Biochemist: The binder covers an acidic helical stretch of the target, along with neighbouring strands and loops. The target is a DUF2750 domain-containing protein from Gammaproteobacteria, possibly just one domain of it, and the binder is a nanobody.

Target: MSKLTSDIQANLELFVAETQQSKLVWGMRNEEGWLSCDSTEFENSEVMPFWSSKEDAQTHNVEEWSDFEVLEIPLDIFVEDWLLTLAEDGVLVGTNWNSQLEGKELEPSDLAKMYLD

Starting nanobody: QVQLQESGGGLVQAGGSLRLSCAASGNISNSFVVGWYRQAPGKERELVASITGSGRTYYADSVKGRFTISRDNAKNTVYLQMNSLKPEDTAVYYCAAISLFYWDYSSNDASDWSYWGQGTQVTVSS

Here is the predicted structure of the unmutated complex.
Amino acid sequence: MSKLTSDIQANLELFVAETQQSKLVWGMRNEEGWLSCDSTEFENSEVMPFWSSKEDAQTHNVEEWSDFEVLEIPLDIFVEDWLLTLAEDGVLVGTNWNSQLEGKELEPSDLAKMYLD
Amino acid sequence: QVQLQESGGGLVQAGGSLRLSCAASGNISNSFVVGWYRQAPGKERELVASITGSGRTYYADSVKGRFTISRDNAKNTVYLQMNSLKPEDTAVYYCAAISLFYWDYSSNDASDWSYWGQGTQVTVSS
Repeated sequence: MSKLTSDIQANLELFVAETQQSKLVWGMRNEEGWLSCDSTEFENSEVMPFWSSKEDAQTHNVEEWSDFEVLEIPLDIFVEDWLLTLAEDGVLVGTNWNSQLEGKELEPSDLAKMYLD
Repeated sequence: QVQLQESGGGLVQAGGSLRLSCAASGNISNSFVVGWYRQAPGKERELVASITGSGRTYYADSVKGRFTISRDNAKNTVYLQMNSLKPEDTAVYYCAAISLFYWDYSSNDASDWSYWGQGTQVTVSS
């Protein structure tokens, strides 16, 4: 059963906690690349969404996103390589967007800081 | 555009060492993963080792503890140090590169990699 709610900050905190436990991050990819969307909060910005569980990512594998595959990324590669690359590209990160596509959009560096001891 | 050039292959006695180099033309950004594949006669290409832009490494079980992959970003070069070589390490070794975003870490499918070198022969005599 999904733990995601309308409490967007709690969903972000769950993202960090669950990924630290499982050591996995989940995203969506098709033949053209990884899913990205226009930011709802920032003009002219792209956001790439990720989830801390496979099930929560899979709730979005419908309609216009039905051709995406849900794929895992090791947490260490995500934090050390993905977030750095996305920051260099100016791409924001979405964390644990709920079934209504509500969720945080973060600078990659801000998310990376949440994994510091 | 990335072009890859291997060097350092050759004939070596079992128990010996070789160091392979993969020089890239242009600047390999942190967004590229570089790997070494090998292909023995009659076998499929297999991933031997890979290294990310941040320096994270992965090794096939058959080479763990004997091979070391490293990356010198100032020289745009990736190395494969091969120690304690065995006759079963005999193969053509290929350098390959792929964007981090196209890399499927759970699959070692060689067809996914975007750039390849020409290969360098390593022959380990008994």

How do they meet?

Structural biologist: The structures and effects I describe all come from computational prediction, and real binding may differ. Numbering is sequential along each chain, without an antibody scheme. The nanobody's CDR2 lies against target D76, I77, E80 and D81, and CDR1 touches T85. CDR3 reaches target W34, W82, T85 and L86, and extends to E72 and P74. Each variant is compared with the parent, the best design up to that point.

Biochemist: What does Y102→K + S114→D, in the binder's CDR3, do?

Structural biologist: The pair is predicted to be helpful, and this variant becomes the parent. Y102 only grazes target R29 and E32, and the lysine only grazes R29. Position 114 has no lasting contact with the target as either serine or aspartate. The contacts don't explain the gain, and neither edit can be credited alone.

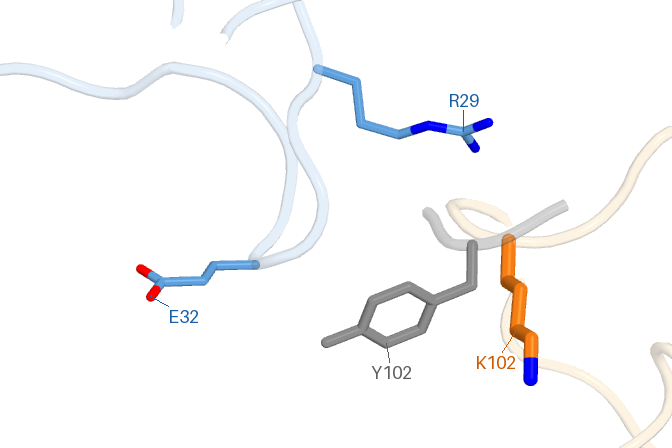
Y102→K near target R29 and E32, with the old side chain gray, the new one orange and target residues blue. Only one of the repeated predictions is pictured each time, with dashes for its possible hydrogen bonds; the description keeps to bonds found in a majority of the models.

Biochemist: And G53→D + K102→T, in CDR2 and CDR3?

Structural biologist: Predicted affinity falls sharply. The backbone of G53 hydrogen-bonds to target D81, whereas the aspartate loses that bond and hardly meets D81. T102 brushes target R29 much as the lysine does. Placing a carboxylate beside another is the likelier problem, though the two edits aren't separated.

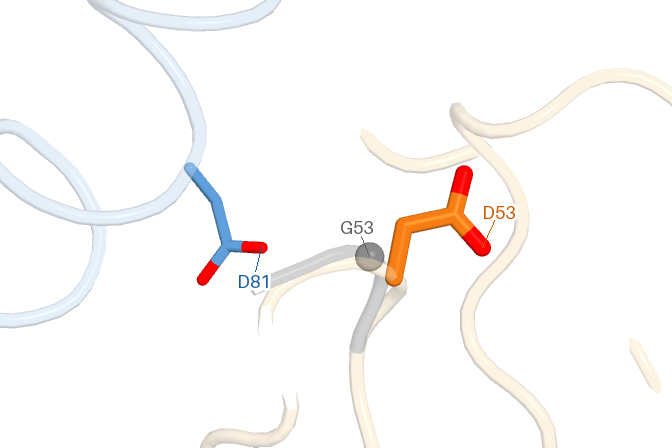
G53→D beside target D81.

Biochemist: What about S54→T in CDR2?

Structural biologist: It ranks worse. Threonine keeps both the backbone and side-chain hydrogen bonds to target D81, but its packing shifts from E80 to D81, and binder G53 loses its own bond to D81. The extra methyl group may disturb a closely fitted turn.

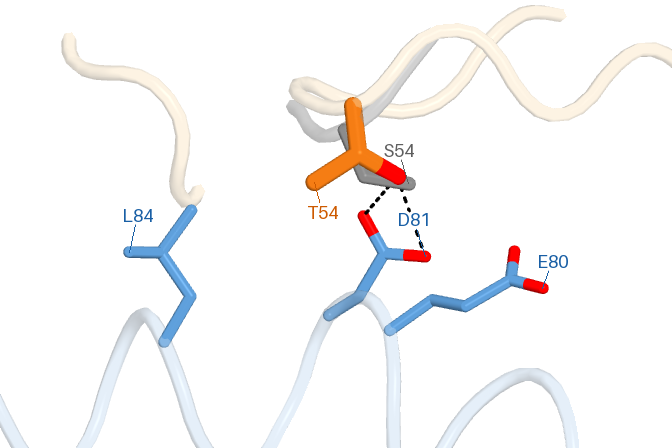
S54→T with target E80, D81 and L84.

Biochemist: How does N30→R in CDR1 fare?

Structural biologist: Computed binding is essentially unchanged, so the parent stays. Asparagine rests against target L84, and the longer arginine also reaches E88. Despite the opposite charges, no salt bridge appears.

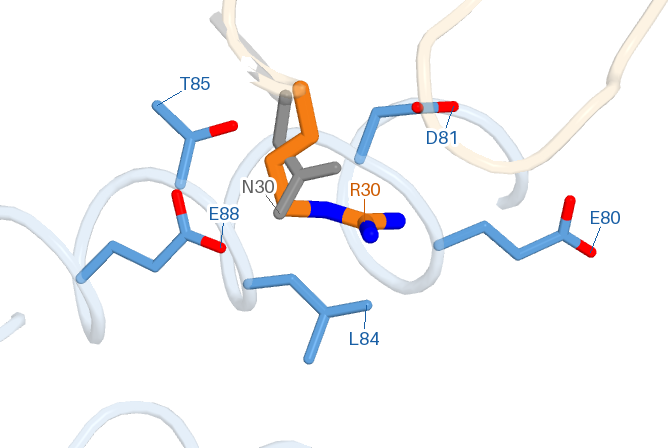
N30→R with target L84, T85 and E88.

Biochemist: And N30→T at the same position?

Structural biologist: That is predicted to be harmless, with no gain, and N30 is retained. Threonine packs against target L84 and E88, hydrogen-bonds to E88 and makes a backbone hydrogen bond to T85. New polar contacts can simply replace bonds to water, which may be why neither replacement matters.

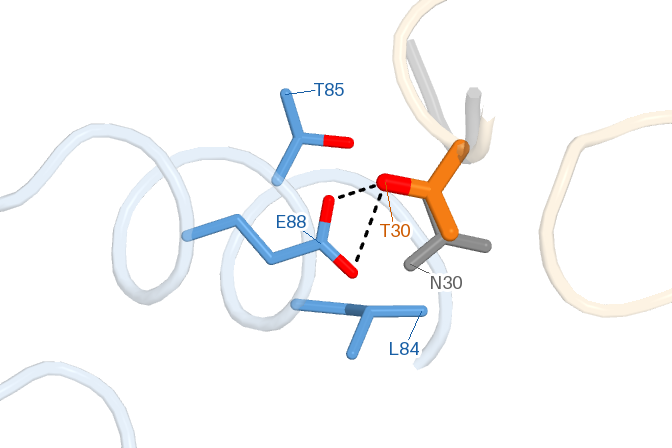
N30→T with target L84, T85 and E88.

Biochemist: What happens with R56→H in CDR2?

Structural biologist: Predicted affinity rises a great deal, and the edit is carried forward. Arginine lies against target D76 and forms salt bridges with D76 and E80. Histidine gives those up, packs on D76 and I77, and hydrogen-bonds to E80. CDR3 also settles differently: binder L100 gains contact with target T85, while F101 reaches M48 and its hydrogen bond with W34 becomes backbone to backbone. I infer that a compact ring fits this helix better than a long, flexible cation, and may help seat the rest of the binder.

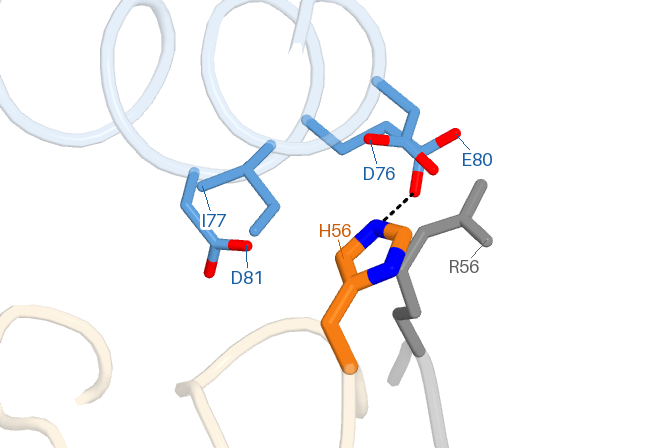
R56→H with target D76, I77, E80 and D81.

Biochemist: What does D104→W do in CDR3?

Structural biologist: This variant ranks far worse. The aspartate sits against target R29, while the tryptophan lies instead among W34, I73, P74, I77 and W82. That looks like good hydrophobic burial, but binder L100 loses target T85, K102 loses a backbone hydrogen bond to R29, and F101 reverts to its earlier kind of bond with W34. The bulky ring probably gains its contacts by displacing the rest of the loop.

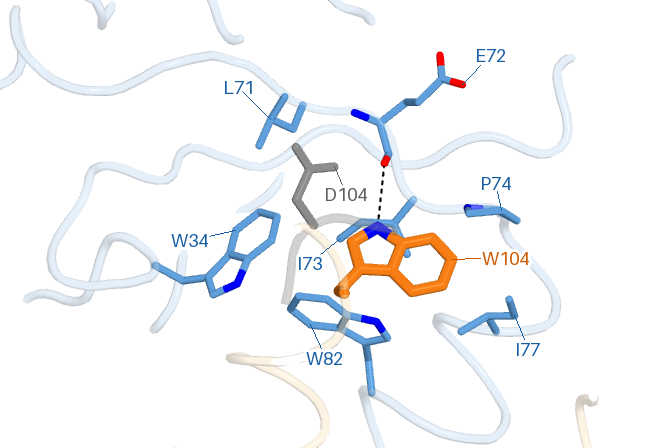
D104→W with target W34, I73, P74, I77 and W82.

Biochemist: And F101→Y, in the same loop?

Structural biologist: Computed binding goes up, making this the new parent. Phenylalanine packs against target M48, W82, T85 and L86. Tyrosine loses W82 but keeps the others, along with the backbone pairing to W34, and now touches and hydrogen-bonds to D89. The site seems to suit a ring with a polar tip, since it offers a largely hydrophobic surface with a carboxylate at its edge.

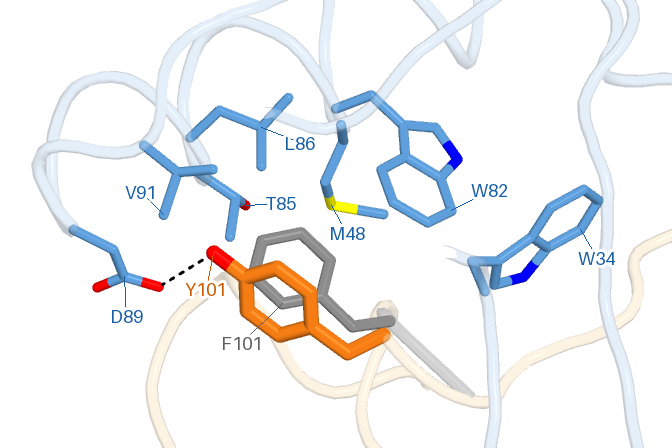
F101→Y with target W34, M48, W82, T85, L86 and D89.

Biochemist: What about Y101→E?

Structural biologist: It is predicted to be very harmful. Glutamate keeps the backbone pairing with target W34 and still touches T85 and L86, but it loses M48 and puts a negative charge near D89, where tyrosine makes a hydrogen bond. Binder H56 also loses its packing on target E80 and a hydrogen bond to D81. Charge repulsion probably compounds the loss of the ring.

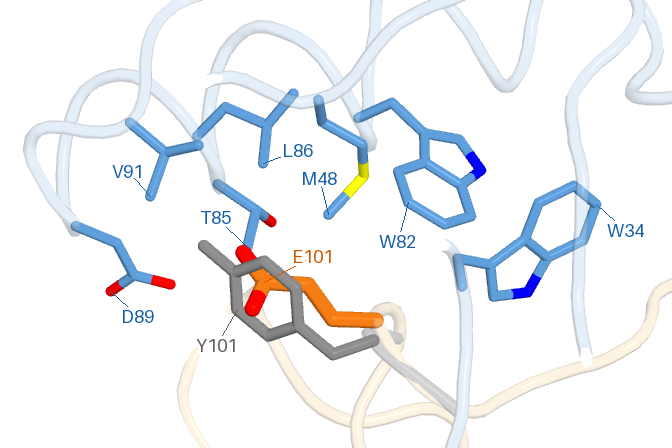
Y101→E with target W34, M48, T85, L86 and D89.

Biochemist: And the shorter acid, Y101→D?

Structural biologist: Predicted affinity falls, though less steeply than with glutamate. Only the backbone pairing with target W34 survives, and the contacts with M48, T85, L86 and D89 all go. Aspartate seems too short to fill the site, which may also spare it a close approach to D89.

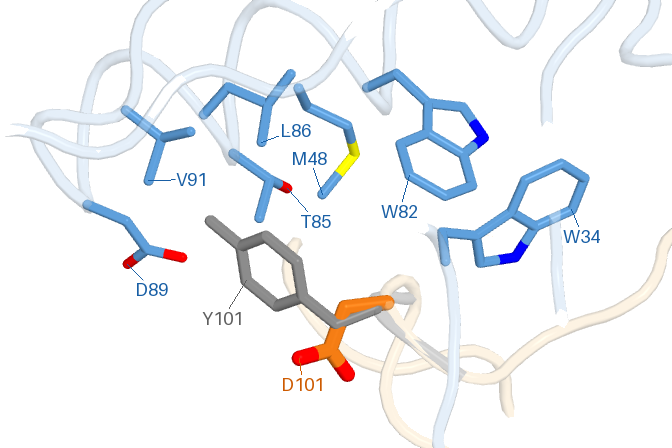
Y101→D with target W34, M48, T85, L86 and D89.

Biochemist: Further along CDR3, what does D112→A do?

Structural biologist: It ranks about level with the parent and isn't kept. The aspartate forms a salt bridge with target R29, and alanine makes no persistent contact at all. The bridge apparently contributes little, as is common for charge pairs that compete with water.

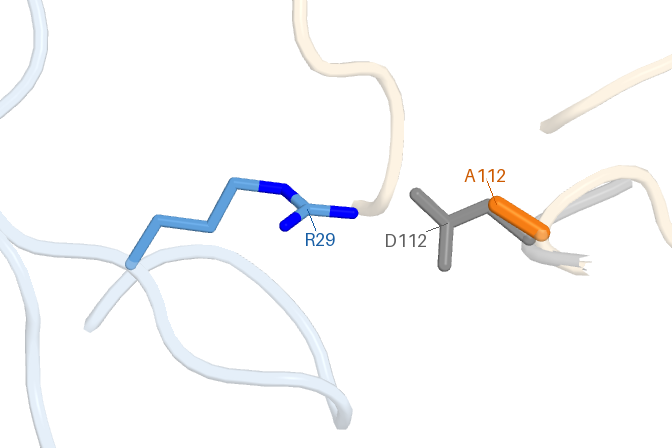
D112→A near target R29.

Biochemist: Back in CDR2, how does H56→F compare?

Structural biologist: Predicted affinity holds steady, and histidine stays. In the current parent, H56 hydrogen-bonds to target D76, E80 and D81, and packs against D76, I77 and E80. Phenylalanine keeps that packing with none of the bonds, while binder Y105 shifts from target I77 to E72. Since both rings do equally well, shape seems to count for more here than hydrogen bonding.

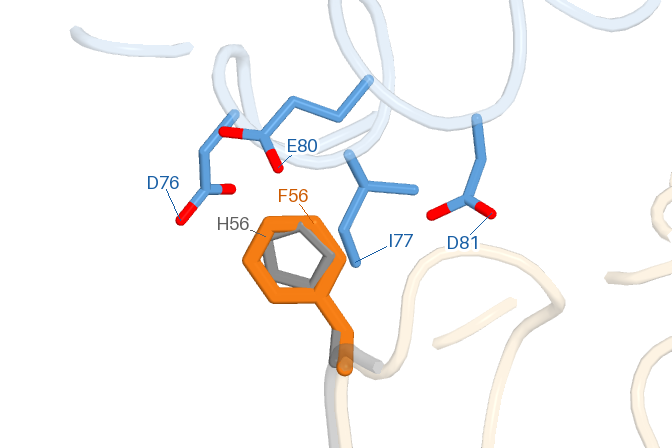
H56→F with target D76, I77, E80 and D81.

Biochemist: What about Y105→W in CDR3?

Structural biologist: The edit is predicted to be harmless but no help, so the parent is unchanged. Tyrosine lies against target P74 and I77. Tryptophan keeps P74, trades I77 for E72, and hydrogen-bonds to the E72 backbone. The gains and losses may simply balance.

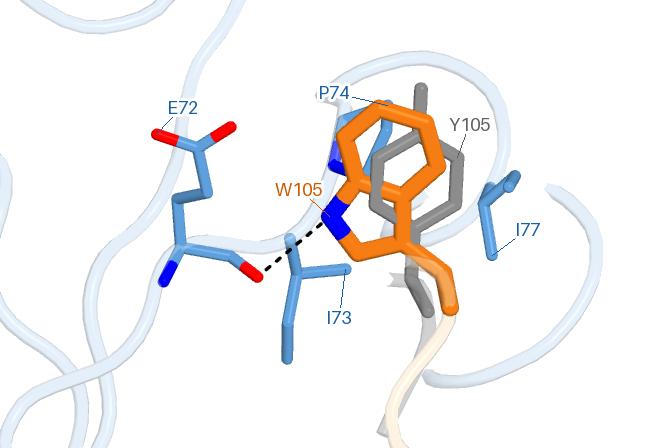
Y105→W with target E72, P74 and I77.

Biochemist: And G53→H + Y101→L, in CDR2 and CDR3?

Structural biologist: Computed binding goes down. H53 preserves the backbone hydrogen bond to target D81. Leucine packs against W82, T85 and L86, but loses M48, D89 and the backbone pairing with W34. Binder N30 gains a hydrogen bond to target E88, which evidently doesn't compensate. The losses at 101 are a plausible cause, but the histidine may share the blame.

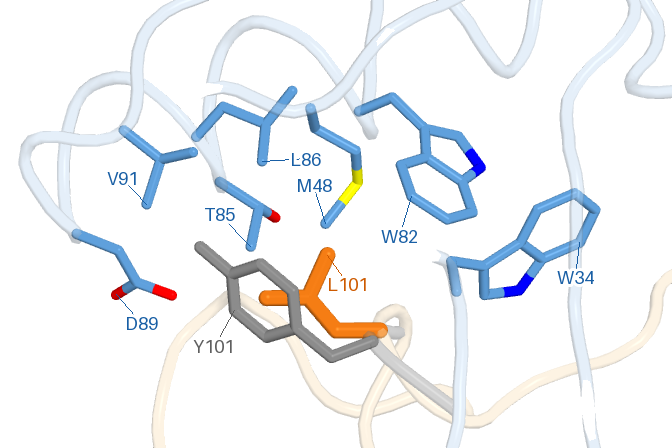
Y101→L with target W34, M48, W82, T85, L86 and D89.

Biochemist: What does Y105→V do?

Structural biologist: It ranks much the same as the parent, which keeps its tyrosine. Valine holds on to target P74 and lets go of I77. Tyrosine, tryptophan and valine all touch P74, so a modest hydrophobic contact there may be enough.

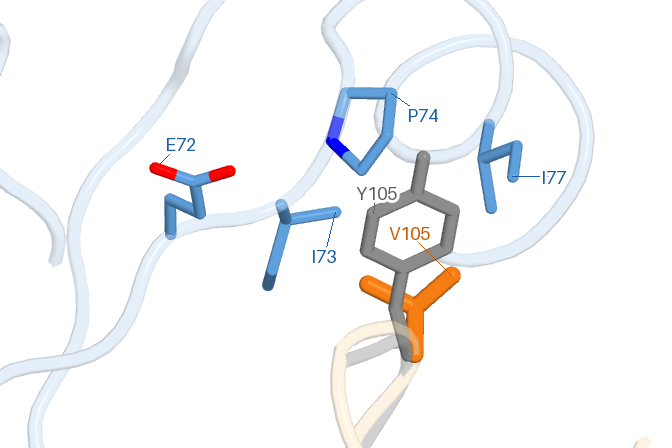
Y105→V with target P74 and I77.

Biochemist: And T52→D in CDR2?

Structural biologist: Predicted affinity falls steeply, and the edit is dropped. Threonine packs against target D81 and hydrogen-bonds to it. With aspartate, the prediction can't place the binder reliably, so its contacts are unknown. Replacing a hydroxyl with a negative charge next to D81 would be expected to turn a bond into a repulsion, but that is an inference from the parent's structure.

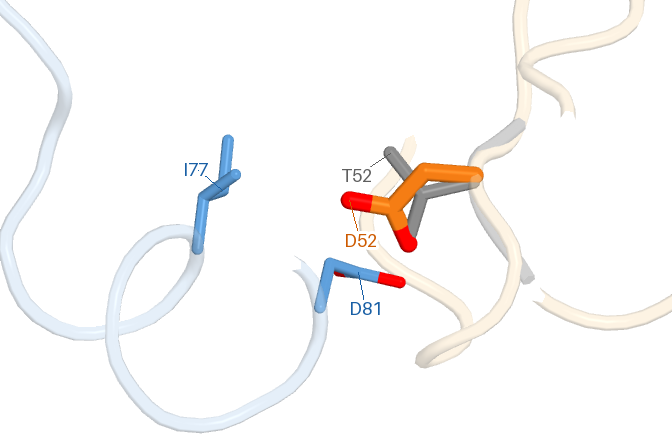
T52→D, with the variant overlaid on the parent's pose, beside target I77 and D81.

Biochemist: Which design ranks best overall?

Structural biologist: The one carrying R56→H + F101→Y + Y102→K + S114→D. It ranks far better than the starting nanobody, and its interface is predicted with confidence.

Final nanobody: QVQLQESGGGLVQAGGSLRLSCAASGNISNSFVVGWYRQAPGKERELVASITGSGHTYYADSVKGRFTISRDNAKNTVYLQMNSLKPEDTAVYYCAAISLYKWDYSSNDASDWDYWGQGTQVTVSS

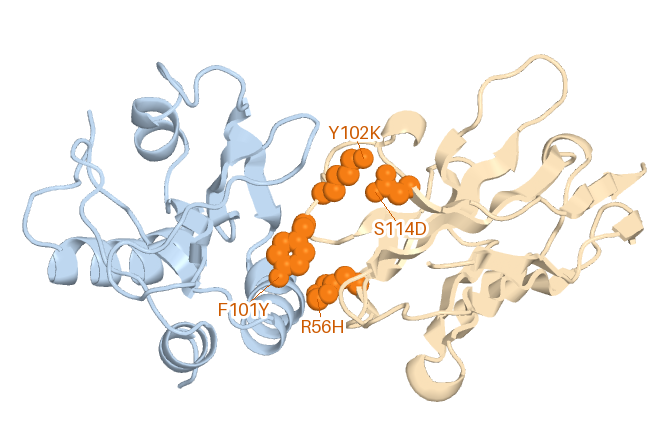
The final complex, with the target pale blue, the binder pale orange and the side chains that differ from the start as orange spheres.

Biochemist: So what does this target want from a binder?

Structural biologist: The predictions favor two main anchors. One is CDR2, where binder T52, G53 and S54 surround target D81 with hydrogen bonds. Small, uncharged residues suit that turn, with serine preferred over threonine at 54. Beside it, position 56 does best with a ring, histidine or phenylalanine, lying against target D76, I77 and E80, even though arginine offers complementary charge.

The other anchor is binder 101, where the predictions favor an aromatic side chain, best of all tyrosine. It covers target M48, T85 and L86 and bonds to D89, while its backbone pairs with W34. Binder L100 and W103 add packing nearby, though neither is varied. Positions 30, 105 and 112 tolerate the replacements tried, and the benefit of K102 and D114 is known only as a pair.

The predictions argue against acidic side chains facing target D81 or D89, and against tryptophan at binder 104, where extra contacts come at the expense of the loop's existing fit.